Scientist: The target is the Fe2OG dioxygenase domain of the 2-oxoglutarate-dependent ethylene/succinate-forming enzyme from Pseudomonas syringae pv. pisi: GWHHMRVLRFPPQTSTMSSGIGAHTDYGLLVIAAQDDVGGLYIRPPVEGEKRNRNWLPGESSAGMFEHDDPWTYVTPVQNVWTVFPGDILQFMTCGQLLSTPHKVRLNTRERFACAYFHEP

The starting design is a 66-residue minibinder: MIRDFPVIDKNGRERTVKAILYKNTENDIDIYDIEFIPDKDPSVADILRGVMALLRNDPSARRLLQ

What does the site look like?

Colleague: The binder's third strand pairs with a target strand running from His3 to Arg9. Its first helix covers the target's Met5, Ile32, Trp82 and Tyr117, and its second reaches the target's Glu111 and Phe113. These structures are computed, so every effect on binding is a prediction rather than a measurement. Each mutant is compared with the parent, the best design up to that point.

Scientist: What happens on changing the binder's aspartate 28 to glycine?

Colleague: Asp28 sits in a loop and grazes the target's Arg9 and Pro11. Predicted binding is about the same, so the parent stays. Glycine brushes the same residues, suggesting that the acidic side chain adds little here.

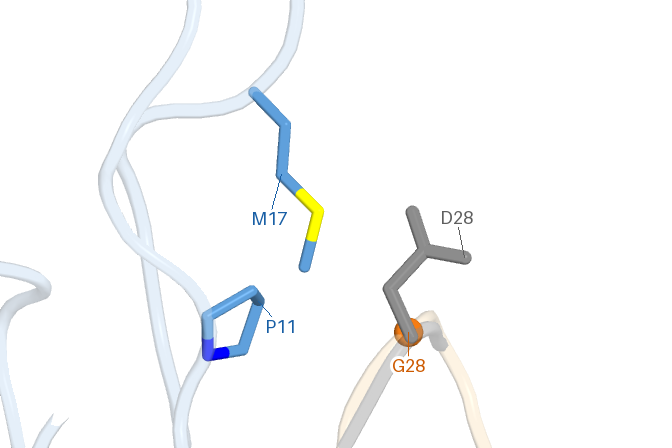
Aspartate 28 to glycine, with the old side chain gray, the new residue orange and the target's Pro11 and Met17 blue. The close-ups each come from a single predicted structure, whose polar contacts are dashed; the text counts only contacts that most of the models share.

Scientist: And isoleucine 29 to tryptophan?

Colleague: Ile29, on the third strand, nestles against the target's Leu8, Phe10 and Ile21. The modelled interface deteriorates sharply, and isoleucine is kept. The mutant has no reliable placement on the target, perhaps because the broad indole ring cannot fit where the smaller branched chain does.

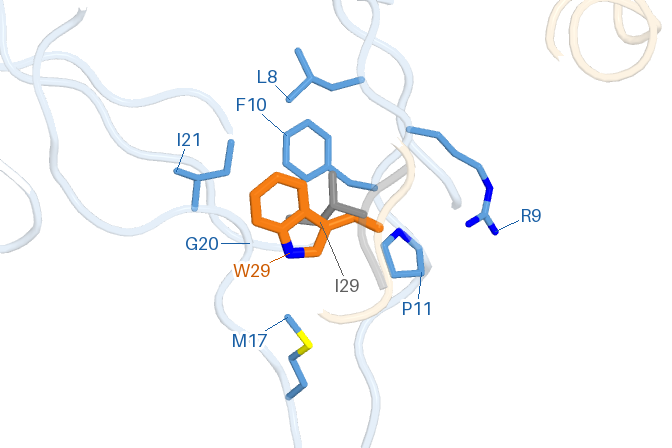
Isoleucine 29 to tryptophan, with target residues including Leu8, Phe10 and Ile21.

Scientist: What about isoleucine 34 to lysine with leucine 65 to valine?

Colleague: Ile34 makes a backbone hydrogen bond with the target's Met5, while Leu65, in the second helix, just reaches the target's Val7. The pair is predicted to diminish binding greatly and is dropped. No convincing complex emerges. Burying a charge beside the paired strands could be costly, though this mutant cannot separate the two substitutions.

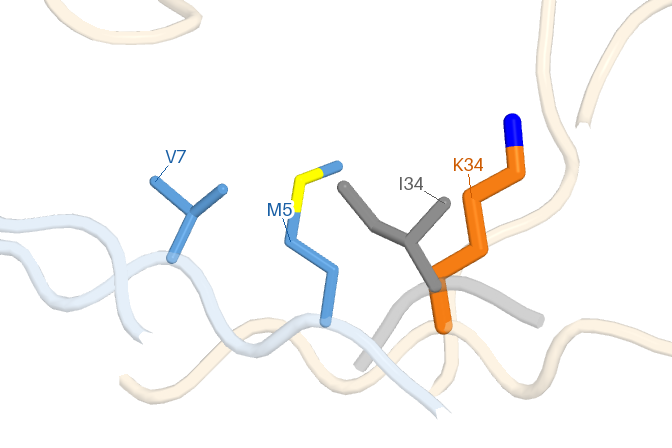
Isoleucine 34 to lysine, with the target's Met5 and Val7.

Scientist: How does valine 44 to methionine fare?

Colleague: Val44, in the first helix, rests on the target's Tyr117. The modelled interface holds level, and valine stays. Methionine also reaches the target's Ile32, but the binder's Phe36 loses its backbone hydrogen bond to the target's His3, so gains and losses may cancel.

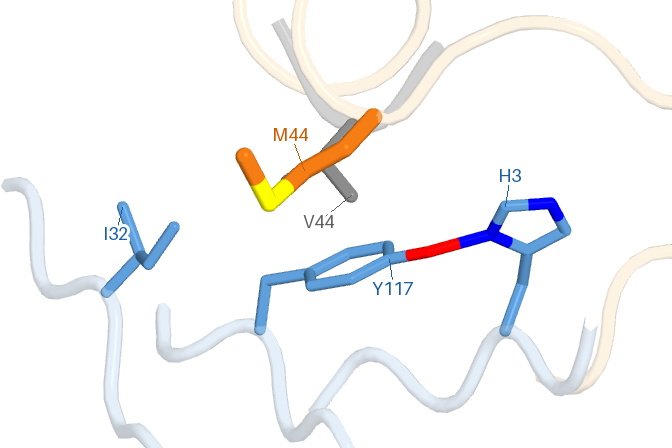
Valine 44 to methionine, with the target's His3, Ile32 and Tyr117.

Scientist: What does aspartate 58 to arginine do?

Colleague: Asp58, in the second helix, has no lasting contact with the target. This substitution is predicted to boost binding, and the mutant becomes the parent. Arg58 forms salt bridges with the target's Asp36 and Asp37 and lies against its Phe113. A long, positive side chain appears to suit this acidic loop, despite the like charge of the target's Arg110 nearby.

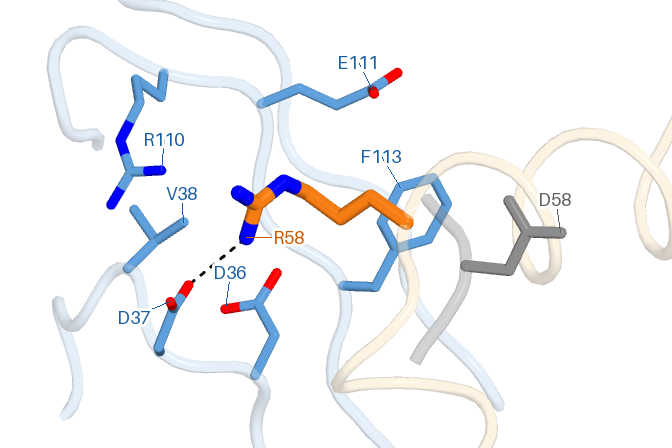
Aspartate 58 to arginine, with the old binder overlaid on the new pose and target residues including Asp36, Asp37, Arg110 and Phe113.

Scientist: Consider leucine 48 to tyrosine with leucine 55 to glutamate.

Colleague: Both are in the first helix. Leu48 touches the target's Ile32, Trp82 and Tyr117, and Leu55 meets its Ala34, Gln35, Asp36, Phe113 and Ala114. The modelled interface deteriorates severely, so both leucines remain. Tyr48 trades the target's Tyr117 for Ala34, and Glu55 only skims the surface. Lost packing and a negative charge near the acidic loop are plausible causes, although tyrosine may contribute.

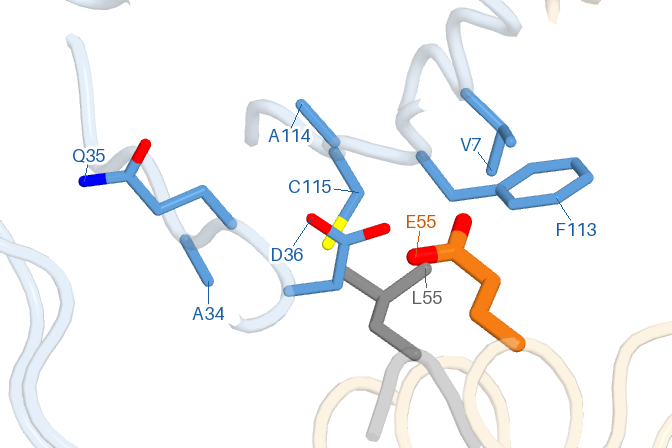
Leucine 55 to glutamate, with target residues including Ala34, Asp36, Phe113 and Ala114.

Scientist: And leucine 48 to lysine with arginine 58 to asparagine?

Colleague: Leu48 covers that same hydrophobic patch, and Arg58 pairs with the target's aspartates. Together the substitutions are predicted to diminish binding, and neither is kept. Lys48 retains only the target's Trp82, while Asn58 loses the salt bridges and merely brushes the target's Phe113. Either loss could account for the result.

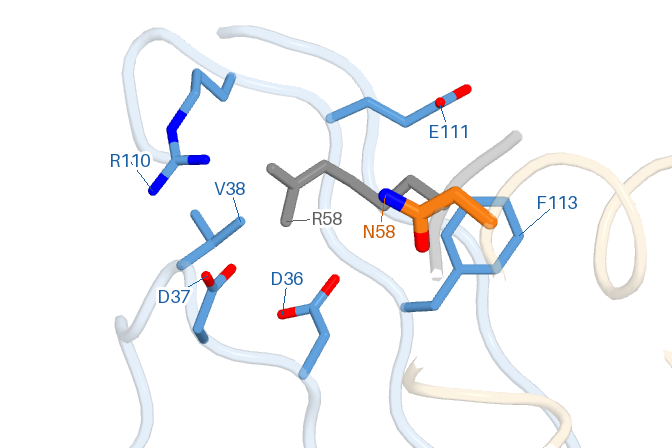
Arginine 58 to asparagine, with target residues including Asp36, Asp37 and Phe113.

Scientist: What about leucine 55 to tyrosine with arginine 58 to glutamate?

Colleague: Leu55 and Arg58 both contact the target's Asp36 and Phe113. The modelled interface deteriorates, leaving the parent in place. Tyr55 preserves much of the packing and hydrogen-bonds to the backbone of the target's Ala114. Glu58, however, gives up the salt bridges and sits near the target's Glu111. Charge reversal looks the likelier cause, though it is not isolated.

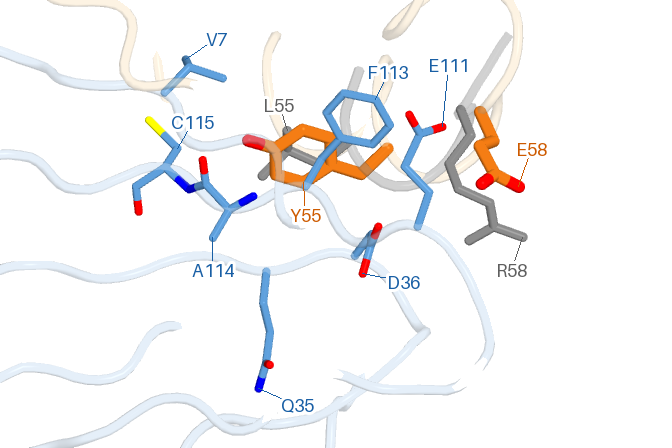
Leucine 55 to tyrosine and arginine 58 to glutamate, with target residues including Asp36, Glu111, Phe113 and Ala114.

Scientist: Suppose we combine aspartate 4 to valine with arginine 58 to aspartate.

Colleague: Asp4, on the first strand, has no stable partner on the target, whereas Arg58 engages the acidic loop. This mutant is predicted to diminish binding and is set aside. Neither new residue holds a target contact. Since it undoes the earlier gain at position 58, the missing arginine probably explains the decline.

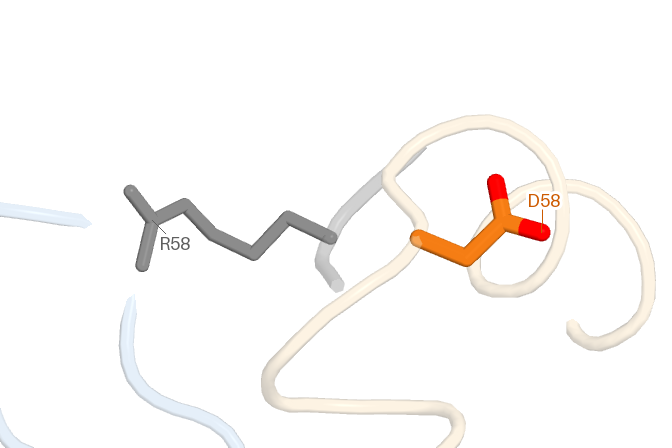
Arginine 58 to aspartate, with the old binder overlaid on the new pose and no target residue close enough to draw.

Scientist: How about aspartate 30 to leucine with arginine 56 to serine?

Colleague: Asp30, on the third strand, holds the target's Arg9 through packing, a backbone hydrogen bond and a salt bridge. Arg56, in the first helix, leans on the target's Gln79. Predicted binding hardly moves, and the parent stands. Ser56 makes only faint contact, while Leu30 keeps the packing and backbone bond, suggesting that this salt bridge is dispensable.

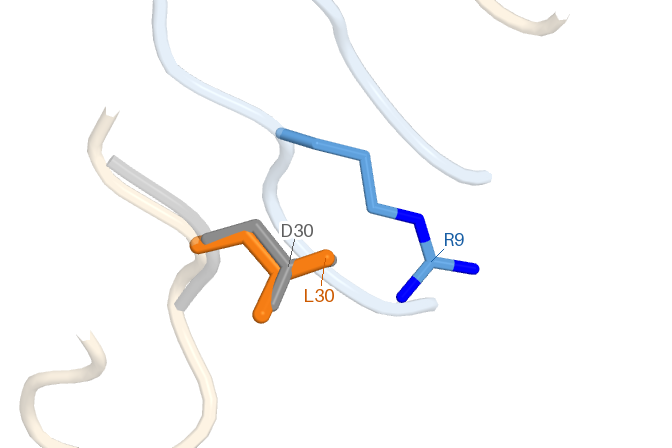
Aspartate 30 to leucine, with the target's Arg9.

Scientist: What comes of tyrosine 32 to alanine with valine 51 to glycine?

Colleague: Tyr32, on the third strand, meets the target's Val7 through packing and a backbone hydrogen bond. Val51, in the first helix, touches the target's Cys115. The modelled interface improves, and both substitutions pass into the parent. Ala32 keeps just the backbone bond, and Gly51 scarcely reaches the target. Meanwhile the binder's Asp33 and Phe36 gain hydrogen bonds to the target's His4 and His3, respectively. Less bulk may let the strands settle together, but neither substitution can be credited alone.

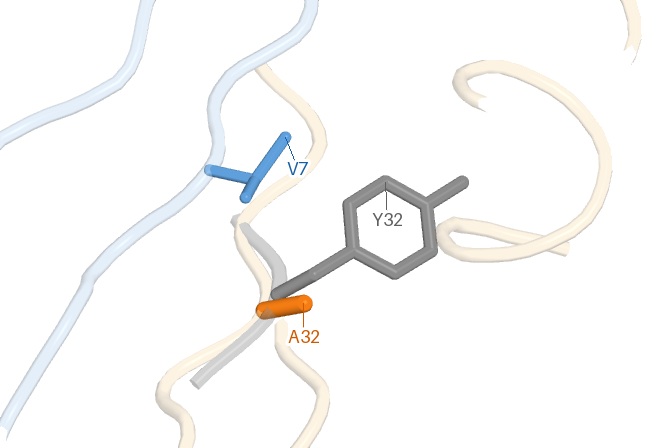
Tyrosine 32 to alanine, with the target's Val7.

Scientist: And alanine 32 to valine with glutamate 35 to aspartate?

Colleague: Ala32 has its backbone bond to the target's Val7, and Glu35, along the same strand, grazes the target's His3. The modelled interface is about as good as before, so the parent is retained. Val32 adds packing on Val7, and Asp35 lightly touches the target's His3 and His4. The extra packing seems to offer little.

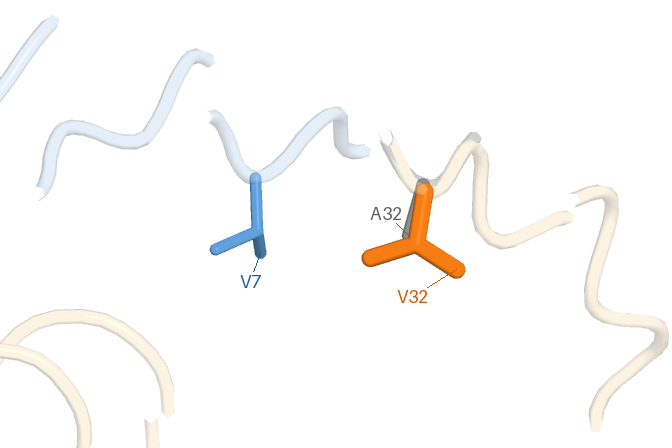
Alanine 32 to valine, with the target's Val7.

Scientist: What about the binder's phenylalanine 5 to methionine with isoleucine 34 to lysine?

Colleague: Phe5, on the first strand, presses against the target's Met5, whose backbone pairs with Ile34. The combination is predicted to diminish binding steeply and is discarded. Its position on the target is too uncertain to read contacts from. Lysine 34 now appears in two large declines, which casts suspicion on it, though each time it has a companion.

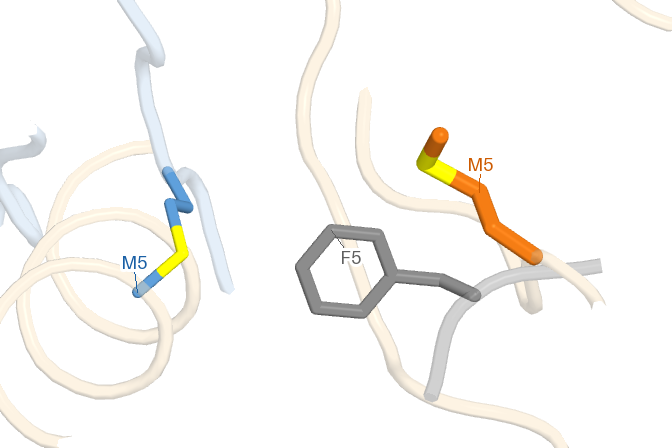
The binder's phenylalanine 5 to methionine, with the mutant overlaid on the parent's pose beside the target's Met5.

Scientist: What does glutamate 35 to aspartate do alone?

Colleague: Glu35 has only its glancing contact with the target's His3. Predicted binding is essentially unchanged, and glutamate stays. Asp35 keeps the charge and skims the target's His3 and His4, so the shorter reach apparently matters little.

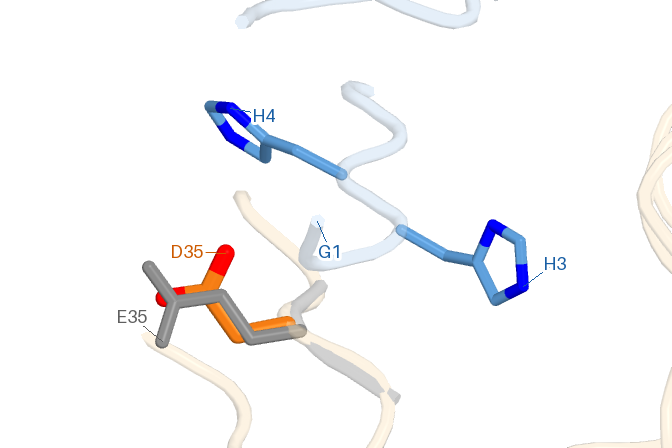
Glutamate 35 to aspartate, with the target's Gly1, His3 and His4.

Scientist: And isoleucine 34 to glutamine?

Colleague: Ile34 pairs with the backbone of the target's Met5. Here the modelled interface deteriorates drastically, and the parent is kept. The mutant finds no dependable binding position. Glutamine could make the same backbone bond, so the side chain is implicated. Isoleucine is hydrophobic and favors strands, and it may support the fold or the pairing in a way that neither glutamine nor lysine can.

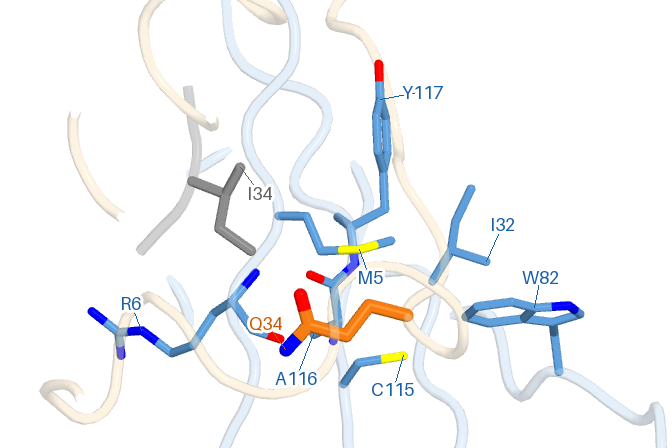
Isoleucine 34 to glutamine, with the mutant overlaid on the parent's pose and target residues including Met5, Ile32 and Trp82.

Scientist: How does proline 38 to phenylalanine fare with alanine 61 to tryptophan?

Colleague: Pro38, in a loop, rests on the target's Trp2, and Ala61, in the second helix, on its Phe113. The pair is predicted to diminish binding and is not carried forward. Phe38 makes a backbone bond with the target's Gly1 and touches its His3, while Trp61 spreads over its Val7, Phe113, Ala114 and Cys115. The binder's Leu54 loses Val7, which may indicate crowding, but the contacts give no clear explanation.

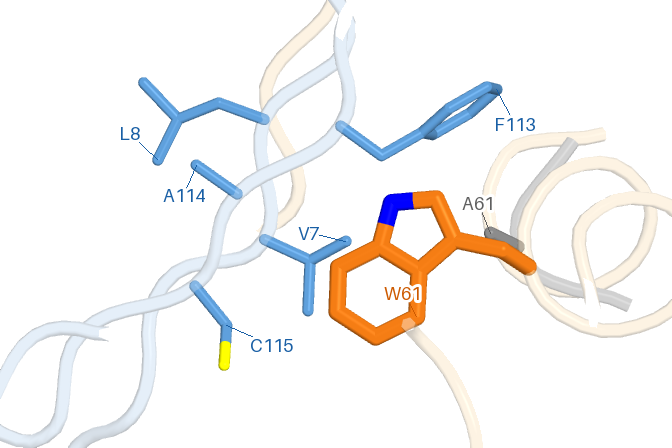
Alanine 61 to tryptophan, with target residues including Val7, Phe113, Ala114 and Cys115.

Scientist: What about asparagine 24 to arginine with proline 42 to isoleucine?

Colleague: Asn24, on the second strand, has no persistent target contact, and Pro42, in a loop, brushes the target's His3. The modelled interface improves, making this mutant the parent. The new side chains do not explain why: Arg24 approaches a like charge, the target's Arg6, and Ile42 still only brushes His3. The benefit may be indirect, since the binder's Asn27 and Asp28 gain hydrogen bonds to the target's Ser18 and Thr16, respectively.

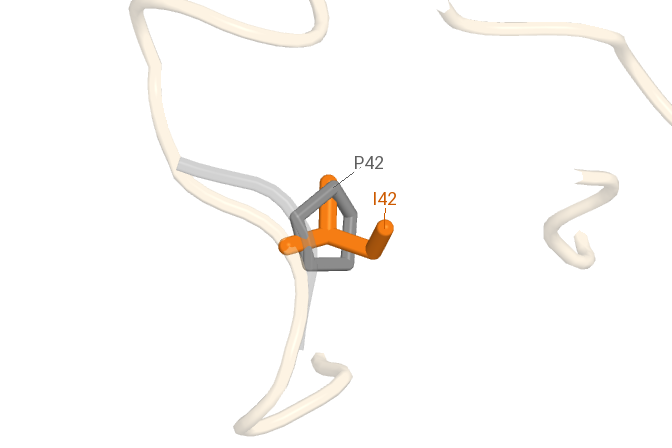
Proline 42 to isoleucine, with no target residue close enough to draw.

Scientist: Which design is best overall?

Colleague: That mutant, whose modelled interface is confident and far better than the starting one. It carries asparagine 24 to arginine, tyrosine 32 to alanine, proline 42 to isoleucine, valine 51 to glycine and aspartate 58 to arginine: MIRDFPVIDKNGRERTVKAILYKRTENDIDIADIEFIPDKDISVADILRGGMALLRNRPSARRLLQ

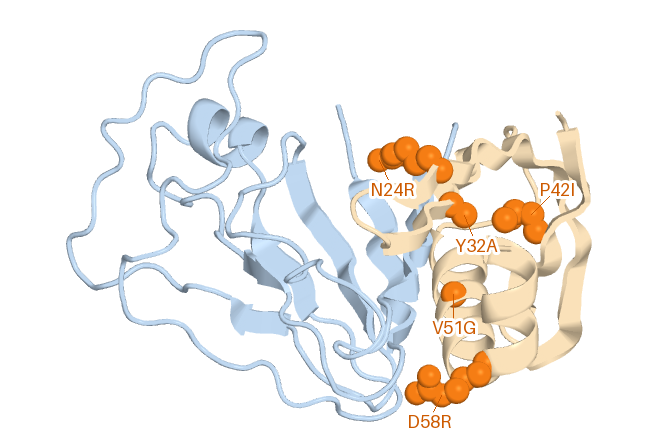
The whole final complex, with the target pale blue, the binder pale orange and side chains that differ from the start as orange spheres.

Scientist: So what does this target want from a binder?

Colleague: The predictions favor a strand that pairs with the target's His3 to Arg9 through the backbone of binder positions 30, 32, 34 and 36. They favor isoleucine at 29 and 34, and argue against tryptophan at 29 or a polar or charged residue at 34. A small side chain suffices at 32, where alanine helps in company with glycine at 51.

In the helices, they favor leucine at 48 and 55 to cover the patches around the target's Trp82 and Phe113, and arginine at 58 to meet its Asp36 and Asp37. Judging from paired substitutions, it seems best to avoid charges at 48 and 55, an acid or asparagine at 58, and large aromatics at 38 and 61 together.